Researcher: The target is a HicB-like antitoxin domain-containing protein from the Terrabacteria group: MKLVYPAIFYTADEAFAVVVPDLPGCVSGGATLPEAIAMGEDAASGWVLGELEDGKAAPPASRIEDTHPDPEMGEGFVSLLSLDMDAYAAKYGSKSIRKNLTIPAWLNTFAEKKRQYEP

The starting minibinder has 73 residues: MKKGQRAVKVFVKVSKPSFVRVFAAFFDASNIEVEPDPDNPNGIYVYIETKEYERLKRILKKLNIKFIDLDEQ

The predicted pose of the binder on its target:
């Protein structure tokens, strides 16, 4: 089963945020466009897999012409994410175990500037 | 938000480290600072320049991300 969802890519400086409006709460990002696409597809696939394992259908995709960057969130562009749900389910199906215990090096660079700001 | 600036301290309830990239995509680095919470792995502290705070709130709400305004400084 292959699915396609429109996604909004926002960027200001050094990174991309990926928002999938048809999948509420599905947000990801990356330092580069290739990473953001990969992370967005993984996040969307996991989101959809969770719904399918709960006995729910994948949400219908909006049309790309109806999908727009929100000007209040910043400048962005619209593209498509392609999900291979057969491949994703074969790898992660039955049980989704998500671990969030490791901080990537790029995250550590941004957060490593610990500043004790005293008024 | 460093010198002579006041920042709003917010606890953002996210469980994925990739979310720092999300904030970097929406805000200039001079206006936001992100700090992991060593006592709570399900959230991060965000220090946002006061005049960017309303925009931060709008973005978090649009993304369906919960947050707590910790104090006003």
């Amino acid at each position: 089963m292959k699915l396609v969802y429109p996604a909004i890519f926002y960027t200001a400086d050094e990174a991309f945020a990926v928002v999938v409006p048809d999948l509420p709460g599905c947000v990801s990002g990356g330092a580069t466009l290739p990473e953001a696409i990969a992370m967005g597809e993984d996040a969307a696939s996991g989101w959809v897999l969770g719904e399918l394992e709960d006995g729910k259908a994948a949400p219908p995709a909006s049309r790309i012409e109806d999908t727009h960057p929100d000007p209040e969130m910043g400048e962005g562009f619209v593209s498509l994410l392609s999900l291979d749900m057969d491949a994703y389910a074969a790898k992660y199906g039955s049980k989704s175990i998500r671990k969030n215990l490791t901080i990537p090096a790029w995250l550590n660079t941004f957060a490593e500037k610990k500043r004790q700001y005293e008024p | 938000m460093k010198k002579g600036q006041r920042a709003v301290k917010v606890f953002v309830k996210v469980s994925k480290p990739s979310f720092v990239r999300v904030f970097a995509a929406f805000f200039d680095a001079s206006n936001i600072e992100v700090e992991p919470d060593p006592d709570n792995p399900n959230g991060i502290y965000v220090y946002i320049e006061t005049k960017e705070y309303e925009r931060l709130k709008r973005i978090l709400k649009k993304l369906n991300i919960k947050f707590i305004d910790l104090d006003e400084q």

Where do they meet?

Modeller: The binder's first helix lies across target strand residues, including Ala17 and Val27 to Gly30, and reaches a target helix bearing Trp106, Leu107 and Phe110. Its second helix meets target Val19, Val27 and Met73 and the acidic Asp70 and Glu72. All structures and outcomes here are computed, with nothing measured in a lab.

Researcher: Would a binder carrying Leu63Asp lose grip on the target?

Modeller: Yes, its predicted grip loosens. Leu63, in the binder's second helix, rests against target Val19, Val27 and Met73. The aspartate candidate cannot be placed reliably, plausibly because a charge is costly to bury in that hydrophobic patch. The start remains the parent sequence, the best design so far, on which the next candidate is built.

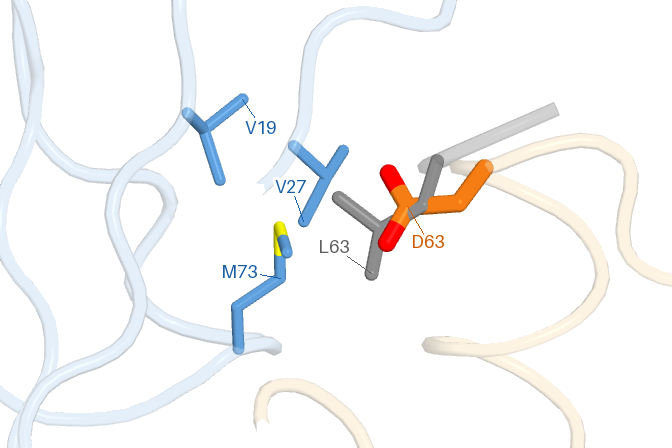
Leu63Asp is overlaid on the earlier pose, with the old side chain gray, the new one orange, and target Val19, Val27 and Met73 blue. The close-ups each come from a single predicted structure, whose polar contacts are dashed; only those that persist from model to model count as bonds in the text.

Researcher: Is binding preserved with Pro17Glu?

Modeller: Preserved and greatly improved, the prediction says. This first-helix position trades target Leu107 for Trp106, and the binder shifts. Binder Lys13 gains target Trp47 and a salt bridge to Glu51, while binder Val14 reaches target Cys26. Removing proline's backbone constraint may allow the new seating. The mutation is carried forward.

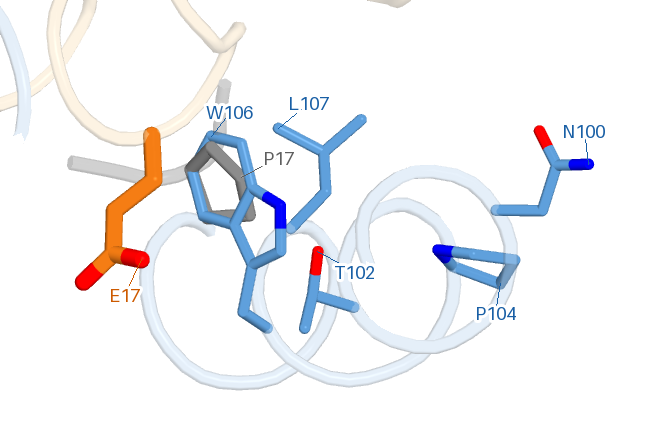
Pro17Glu is shown with target Asn100, Pro104, Trp106 and Leu107.

Researcher: Suppose Val22Phe were present. Would this be a poorer binder?

Modeller: Yes, a poorer one is predicted. In the first helix, valine touches target Val27, whereas phenylalanine also reaches Ala17, Val19 and Ser28. However, binder Val20, Arg21 and Ala25 lose target Trp106, Ser28 and Phe16 respectively, so the ring may gain its place at its neighbours' expense. Valine stays.

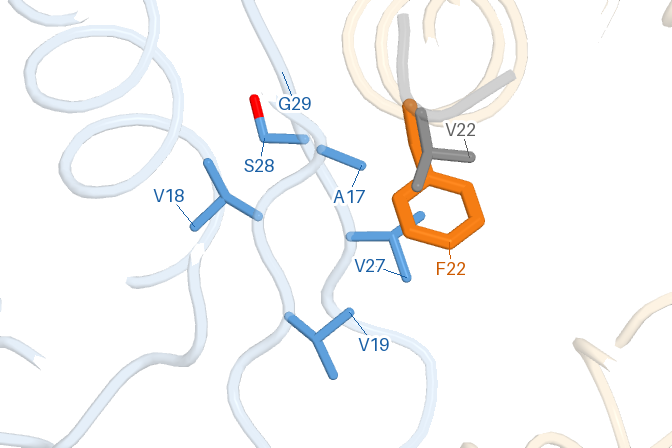
Val22Phe is shown with target Ala17, Val19, Val27 and Ser28.

Researcher: Tell me what Leu63Gly does to affinity.

Modeller: It lowers predicted affinity sharply. Glycine keeps the backbone hydrogen bond to target Gly25 but gives up leucine's hydrophobic contacts. The binder moves, its Lys62 losing the salt bridge to target Glu72 and its Ser18 leaving target Ser28. Glycine's flexibility may also unsettle the helix. The parent sequence stands.

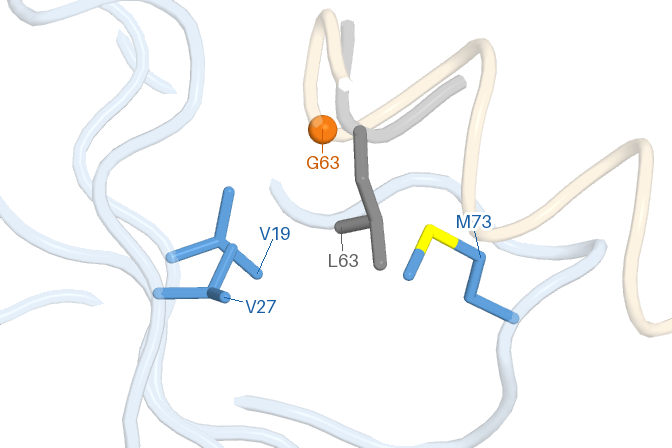
Leu63Gly is shown with target Val19, Val27 and Met73.

Researcher: Would a Lys16Val/Ala25Trp candidate lose grip?

Modeller: Yes, its modelled grip loosens greatly, so it is dropped. Both positions are in the first helix. Position 16 loses its contact with target Trp106. Alanine at 25 sits against target Phe16 and Ala17; tryptophan leaves Phe16 and spreads toward Tyr10, Thr11, Ala12 and Ala15, while binder Phe26 loses target Tyr10. Crowding is plausible, but either mutation could be responsible.

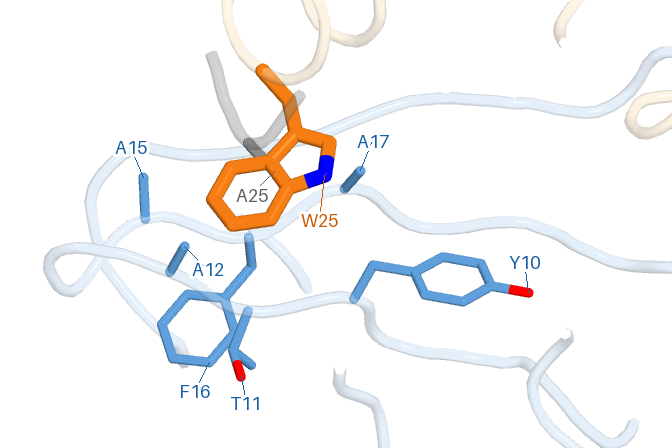
Ala25Trp is shown with target Tyr10, Ala12, Phe16 and Ala17.

Researcher: Does binding survive Phe19Met/Leu63Ala?

Modeller: It is predicted to survive and improve. In the first helix, methionine settles against target Val27, which phenylalanine only grazes. Alanine at 63 sheds leucine's hydrophobic contacts but keeps the backbone bond to target Gly25. The binder repositions, bringing its Val22, Arg58 and Ile65 against target Ser28, Glu72 and Gly25 respectively. A flexible side chain paired with a smaller one may fit more closely. Both join the parent sequence.

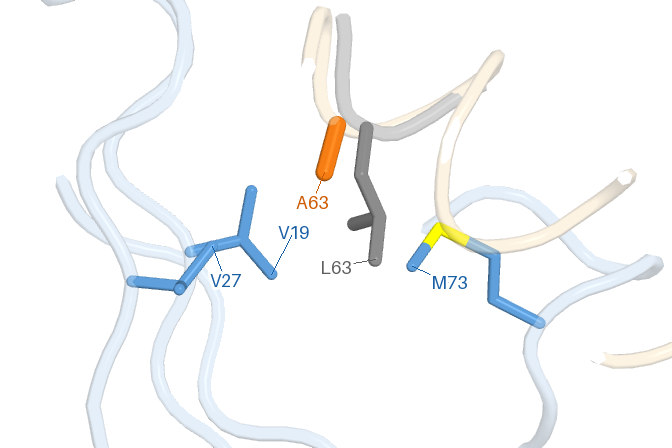
Leu63Ala is shown with target Val19, Val27 and Met73.

Researcher: Suppose it carried Val14Thr/Arg21Met. Would it bind more poorly?

Modeller: Yes, far more poorly in the prediction. At loop position 14, threonine keeps target Cys26 and adds Ala43 and Trp47, bringing a hydroxyl into largely nonpolar surroundings. In the first helix, methionine lacks arginine's salt bridge to target Glu35 and hydrogen bond to the Gly29 backbone. Either change could be costly, and neither is kept.

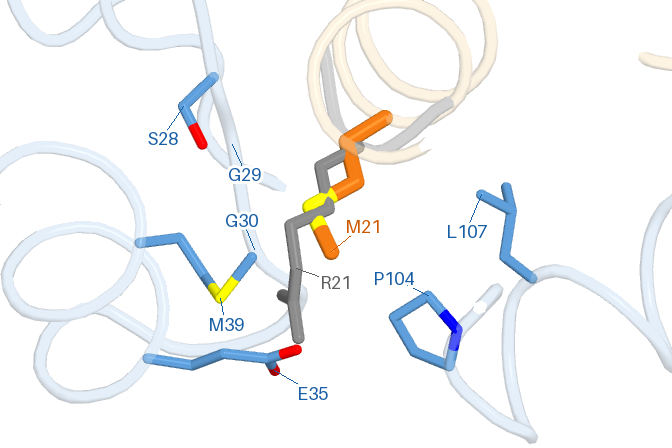
Arg21Met is shown with target Gly29, Glu35, Met39, Pro104 and Leu107.

Researcher: What does Ser18Gly/Ser30Phe do to affinity?

Modeller: Computed affinity falls steeply, and the pair is dropped. In the parent sequence, first-helix Ser18 touches target Ser28, while the binder's loop residue Ser30 has no consistent partner. Glycine might weaken the helix, or phenylalanine disturb the loop, but no dependable arrangement emerges to show what changes.

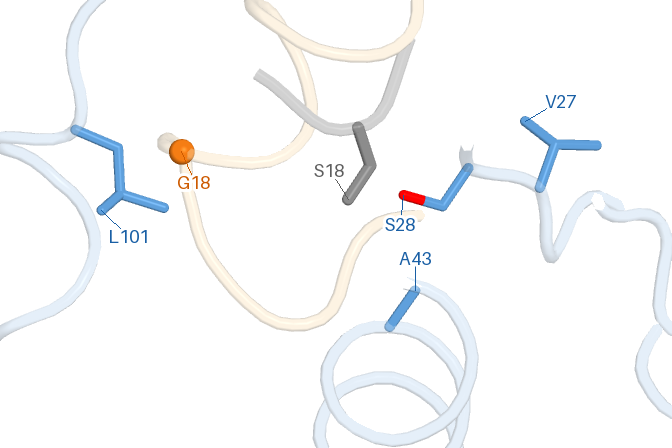
Ser18Gly is overlaid on the earlier pose beside target Val27, Ser28 and Ala43.

Researcher: Would Arg58Leu/Asn64Met loosen the grip?

Modeller: No, it is expected to tighten. Leucine, in the second helix, still touches target Glu72, though arginine's salt bridge is gone. In the following loop, asparagine meets only target Pro24; methionine adds Pro21 and a backbone hydrogen bond to Gly25. Nonpolar proline rings could suit methionine, but the two mutations' contributions cannot be separated. Both are carried forward.

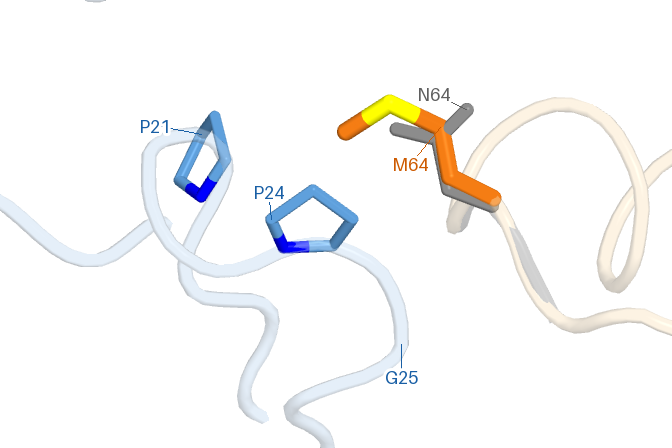
Asn64Met is shown with target Pro21, Pro24 and Gly25.

Researcher: Is binding preserved with Val22Phe/Ser30Glu?

Modeller: Yes, predicted binding is essentially preserved. Phenylalanine extends valine's contacts with target Val27 and Ser28 to Ala17, Val19 and Met73, while binder Ile65 loses target Gly25. Position 30 still has no regular partner. The ring's earlier penalty may be offset by the changed parent sequence or by the glutamate. Neither mutation is adopted.

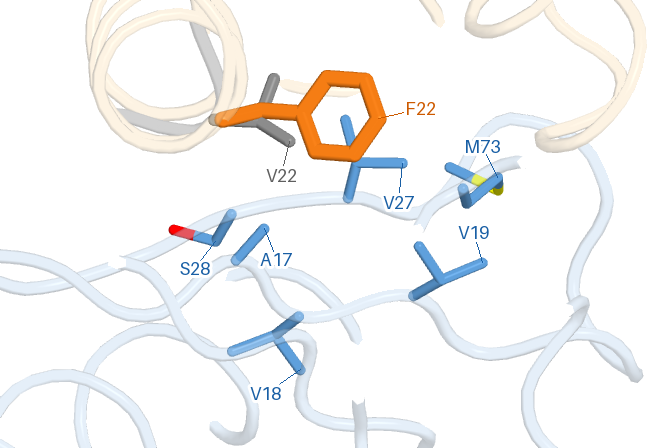
Val22Phe is shown with target Ala17, Val19, Val27, Ser28 and Met73.

Researcher: Suppose Arg21Ala/Ala24Ser were present. Would the binder be poorer?

Modeller: No, it is modelled as about equally good. Alanine at 21 still touches target Gly29 but loses the hydrogen bond there, the Glu35 salt bridge and contacts with Met39, Trp106 and Leu107. Serine, a helical turn along, lets go of target Trp106 and Phe110. The contacts don't explain why these losses cost so little. The parent sequence stands.

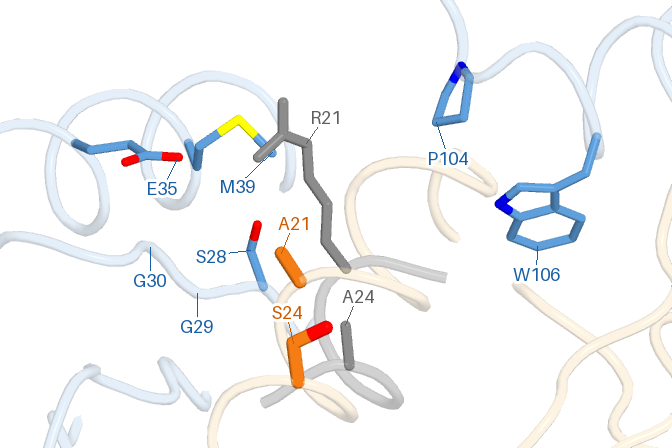
Arg21Ala/Ala24Ser is shown with target Gly29, Glu35, Met39 and Trp106.

Researcher: Tell me what Ala63Leu does to affinity.

Modeller: It greatly lowers predicted affinity. Leucine regains target Val19, Val27 and Met73, but binder Leu58 leaves target Glu72, binder Met64 loses its hydrogen bond to target Gly25, and binder Ile65 leaves that glycine too. The larger side chain seems to prop the surrounding segment away. This single reversal shows that alanine matters in this parent sequence, so it stays.

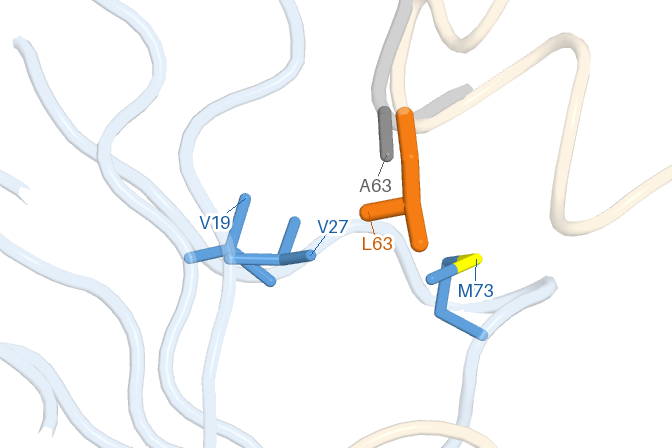
Ala63Leu is shown with target Val19, Val27 and Met73.

Researcher: If an Ile32Val candidate were made, would it lose grip?

Modeller: No, its computed grip stays about the same. Isoleucine, on the binder's second strand, reaches target Phe110. The shorter valine doesn't hold that contact and the binder shifts, suggesting the contact is dispensable. The parent sequence keeps isoleucine.

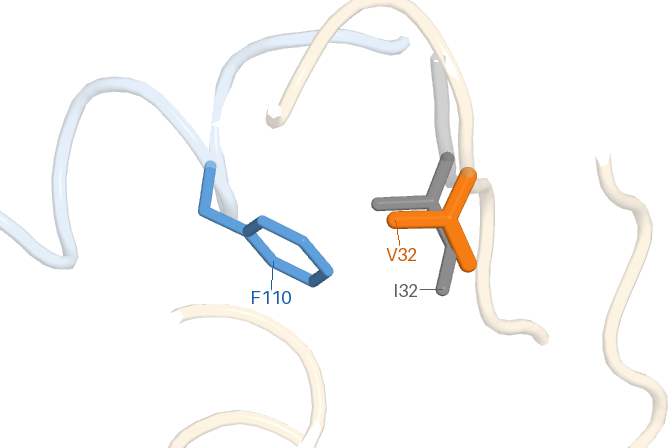
Ile32Val is shown with target Phe110.

Researcher: Is binding preserved with Ser18Phe/Ile32Asn?

Modeller: No, predicted binding is much reduced, and the candidate's placement is uncertain. In the parent sequence, Ser18 hydrogen-bonds to target Ser28; phenylalanine has no hydroxyl and may not fit there. Asparagine puts a polar group where isoleucine meets target Phe110, and might also destabilise the binder's strand. Either could explain the drop, and neither is kept.

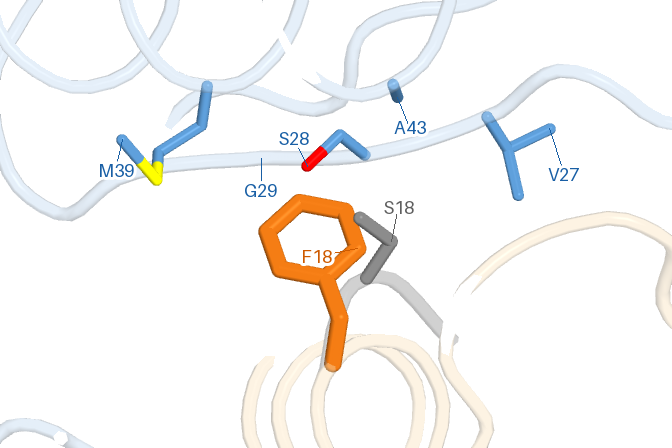
Ser18Phe is overlaid on the earlier pose beside target Val27, Ser28, Gly29 and Met39.

Researcher: Would Arg21Met/Ala24Ile make a poorer binder?

Modeller: Yes, a much poorer one is expected, so both are dropped. Methionine lies on target Gly29 and Gly30, without arginine's polar bonds or its reach to Met39, Trp106 and Leu107. Isoleucine keeps target Phe110 but loses Trp106. Since smaller residues are tolerated at these same positions, poorly fitting bulk seems a likelier cause than the missing salt bridge alone.

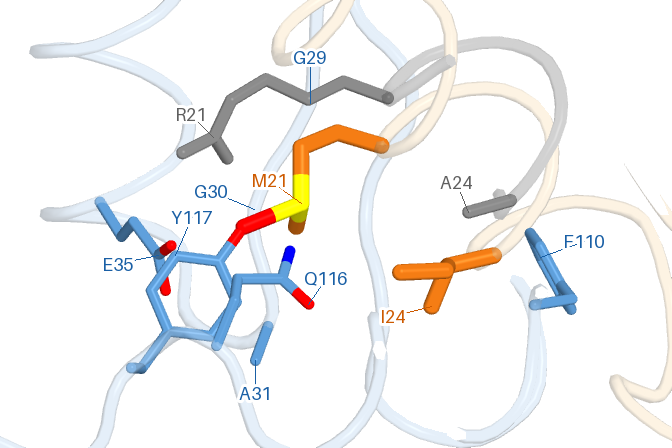
Arg21Met/Ala24Ile is shown with target Gly29, Gly30, Glu35 and Phe110.

Researcher: What does Val14Ser/Ala63Leu do to affinity?

Modeller: Modelled affinity drops sharply. Valine rests on target Cys26, whereas serine only brushes it and nearby residues. Leucine recovers its hydrophobic patch but loses the backbone bond to target Gly25. The binder moves, and its Val20 and Ala24 leave target Phe110. Ala63Leu is very costly alone, so serine's share is unclear. The parent sequence is unchanged.

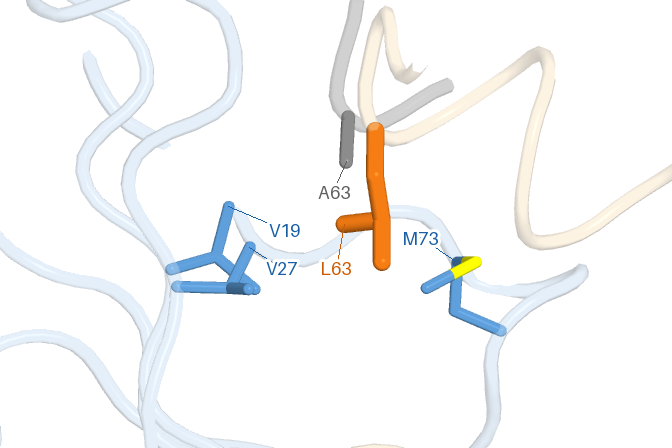
Ala63Leu is shown beside target Val19, Val27 and Met73.

Researcher: Would Met64Glu cost the binder its grip?

Modeller: No, the predicted grip is about the same. Glutamate keeps target Pro24 but loses Pro21 and the backbone bond to Gly25. Those extra contacts therefore look optional, which cautions against crediting methionine for the earlier paired gain. With no improvement, methionine stays.

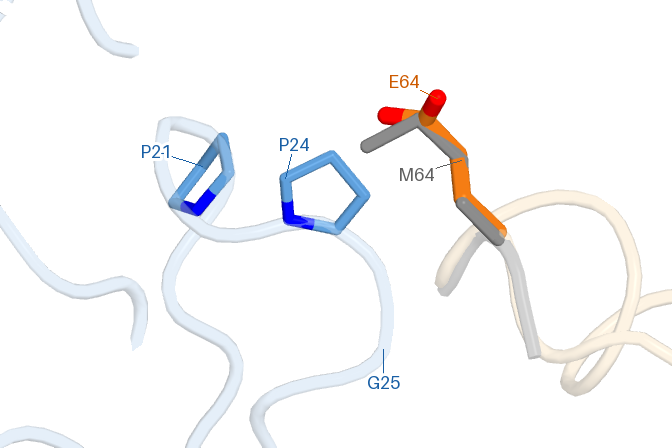
Met64Glu is shown with target Pro21, Pro24 and Gly25.

Researcher: Is binding preserved with Arg21Ala/Ile65Ser?

Modeller: No, it is predicted to fall greatly, with no trustworthy bound arrangement. Alanine cannot make arginine's bonds to target Glu35 and Gly29, and serine replaces a hydrophobic loop residue lying on target Gly25 and Val27. Arg21Ala is tolerated alongside Ala24Ser, so suspicion falls on Ile65Ser or on weakening both places at once. Neither is kept.

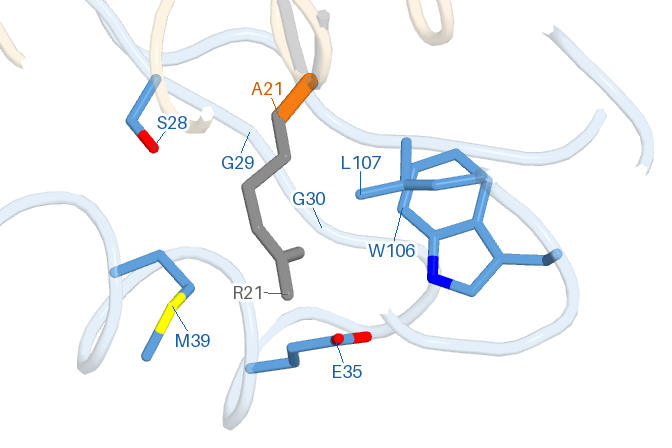
Arg21Ala is overlaid on the earlier pose beside target Gly29, Glu35, Met39, Trp106 and Leu107.

Researcher: Which design is best overall?

Modeller: The one carrying Pro17Glu/Phe19Met/Arg58Leu/Leu63Ala/Asn64Met, predicted to bind far better than the start: MKKGQRAVKVFVKVSKESMVRVFAAFFDASNIEVEPDPDNPNGIYVYIETKEYERLKLILKKAMIKFIDLDEQ

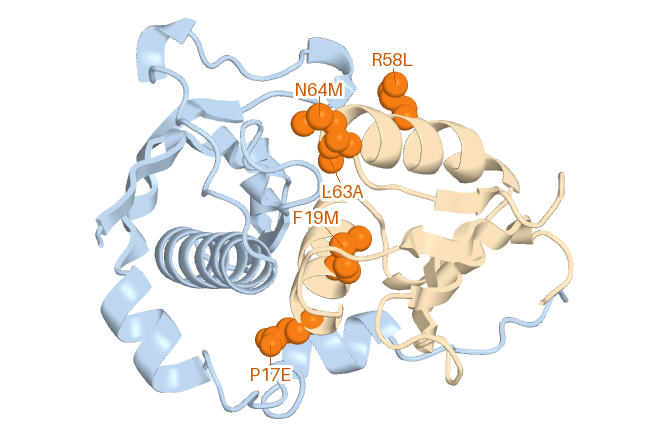
The whole final complex shows the target in pale blue and the binder in pale orange, with side chains that differ from the start as orange spheres.

Researcher: What does this target want from a binder?

Modeller: The predictions favor a first helix that lays nonpolar Met19, Val22, Ala25 and Phe26 across the target's strands, with Val20 and Ala24 facing target Phe110. They prefer glutamate to proline at binder position 17. Small residues at 18, 24 and 25 look safest, though that evidence comes from paired mutations. Binder Lys13, Arg21 and Lys62 meet acidic target residues, although the arginine can be spared in at least one combination.

Around the end of the binder's second helix, the predictions favor alanine at 63, with its backbone bonded to target Gly25, and probably a hydrophobic residue at 65. Binder position 64 tolerates glutamate, and 32 tolerates valine.

They argue against aspartate or glycine at 63, and against leucine there in the final design. More tentatively, they discourage methionine at 21, polar residues at 14, and glycine or phenylalanine at 18. A larger side chain can add contacts while its neighbours lose theirs, so the predictions favor residues that let the whole binder sit well.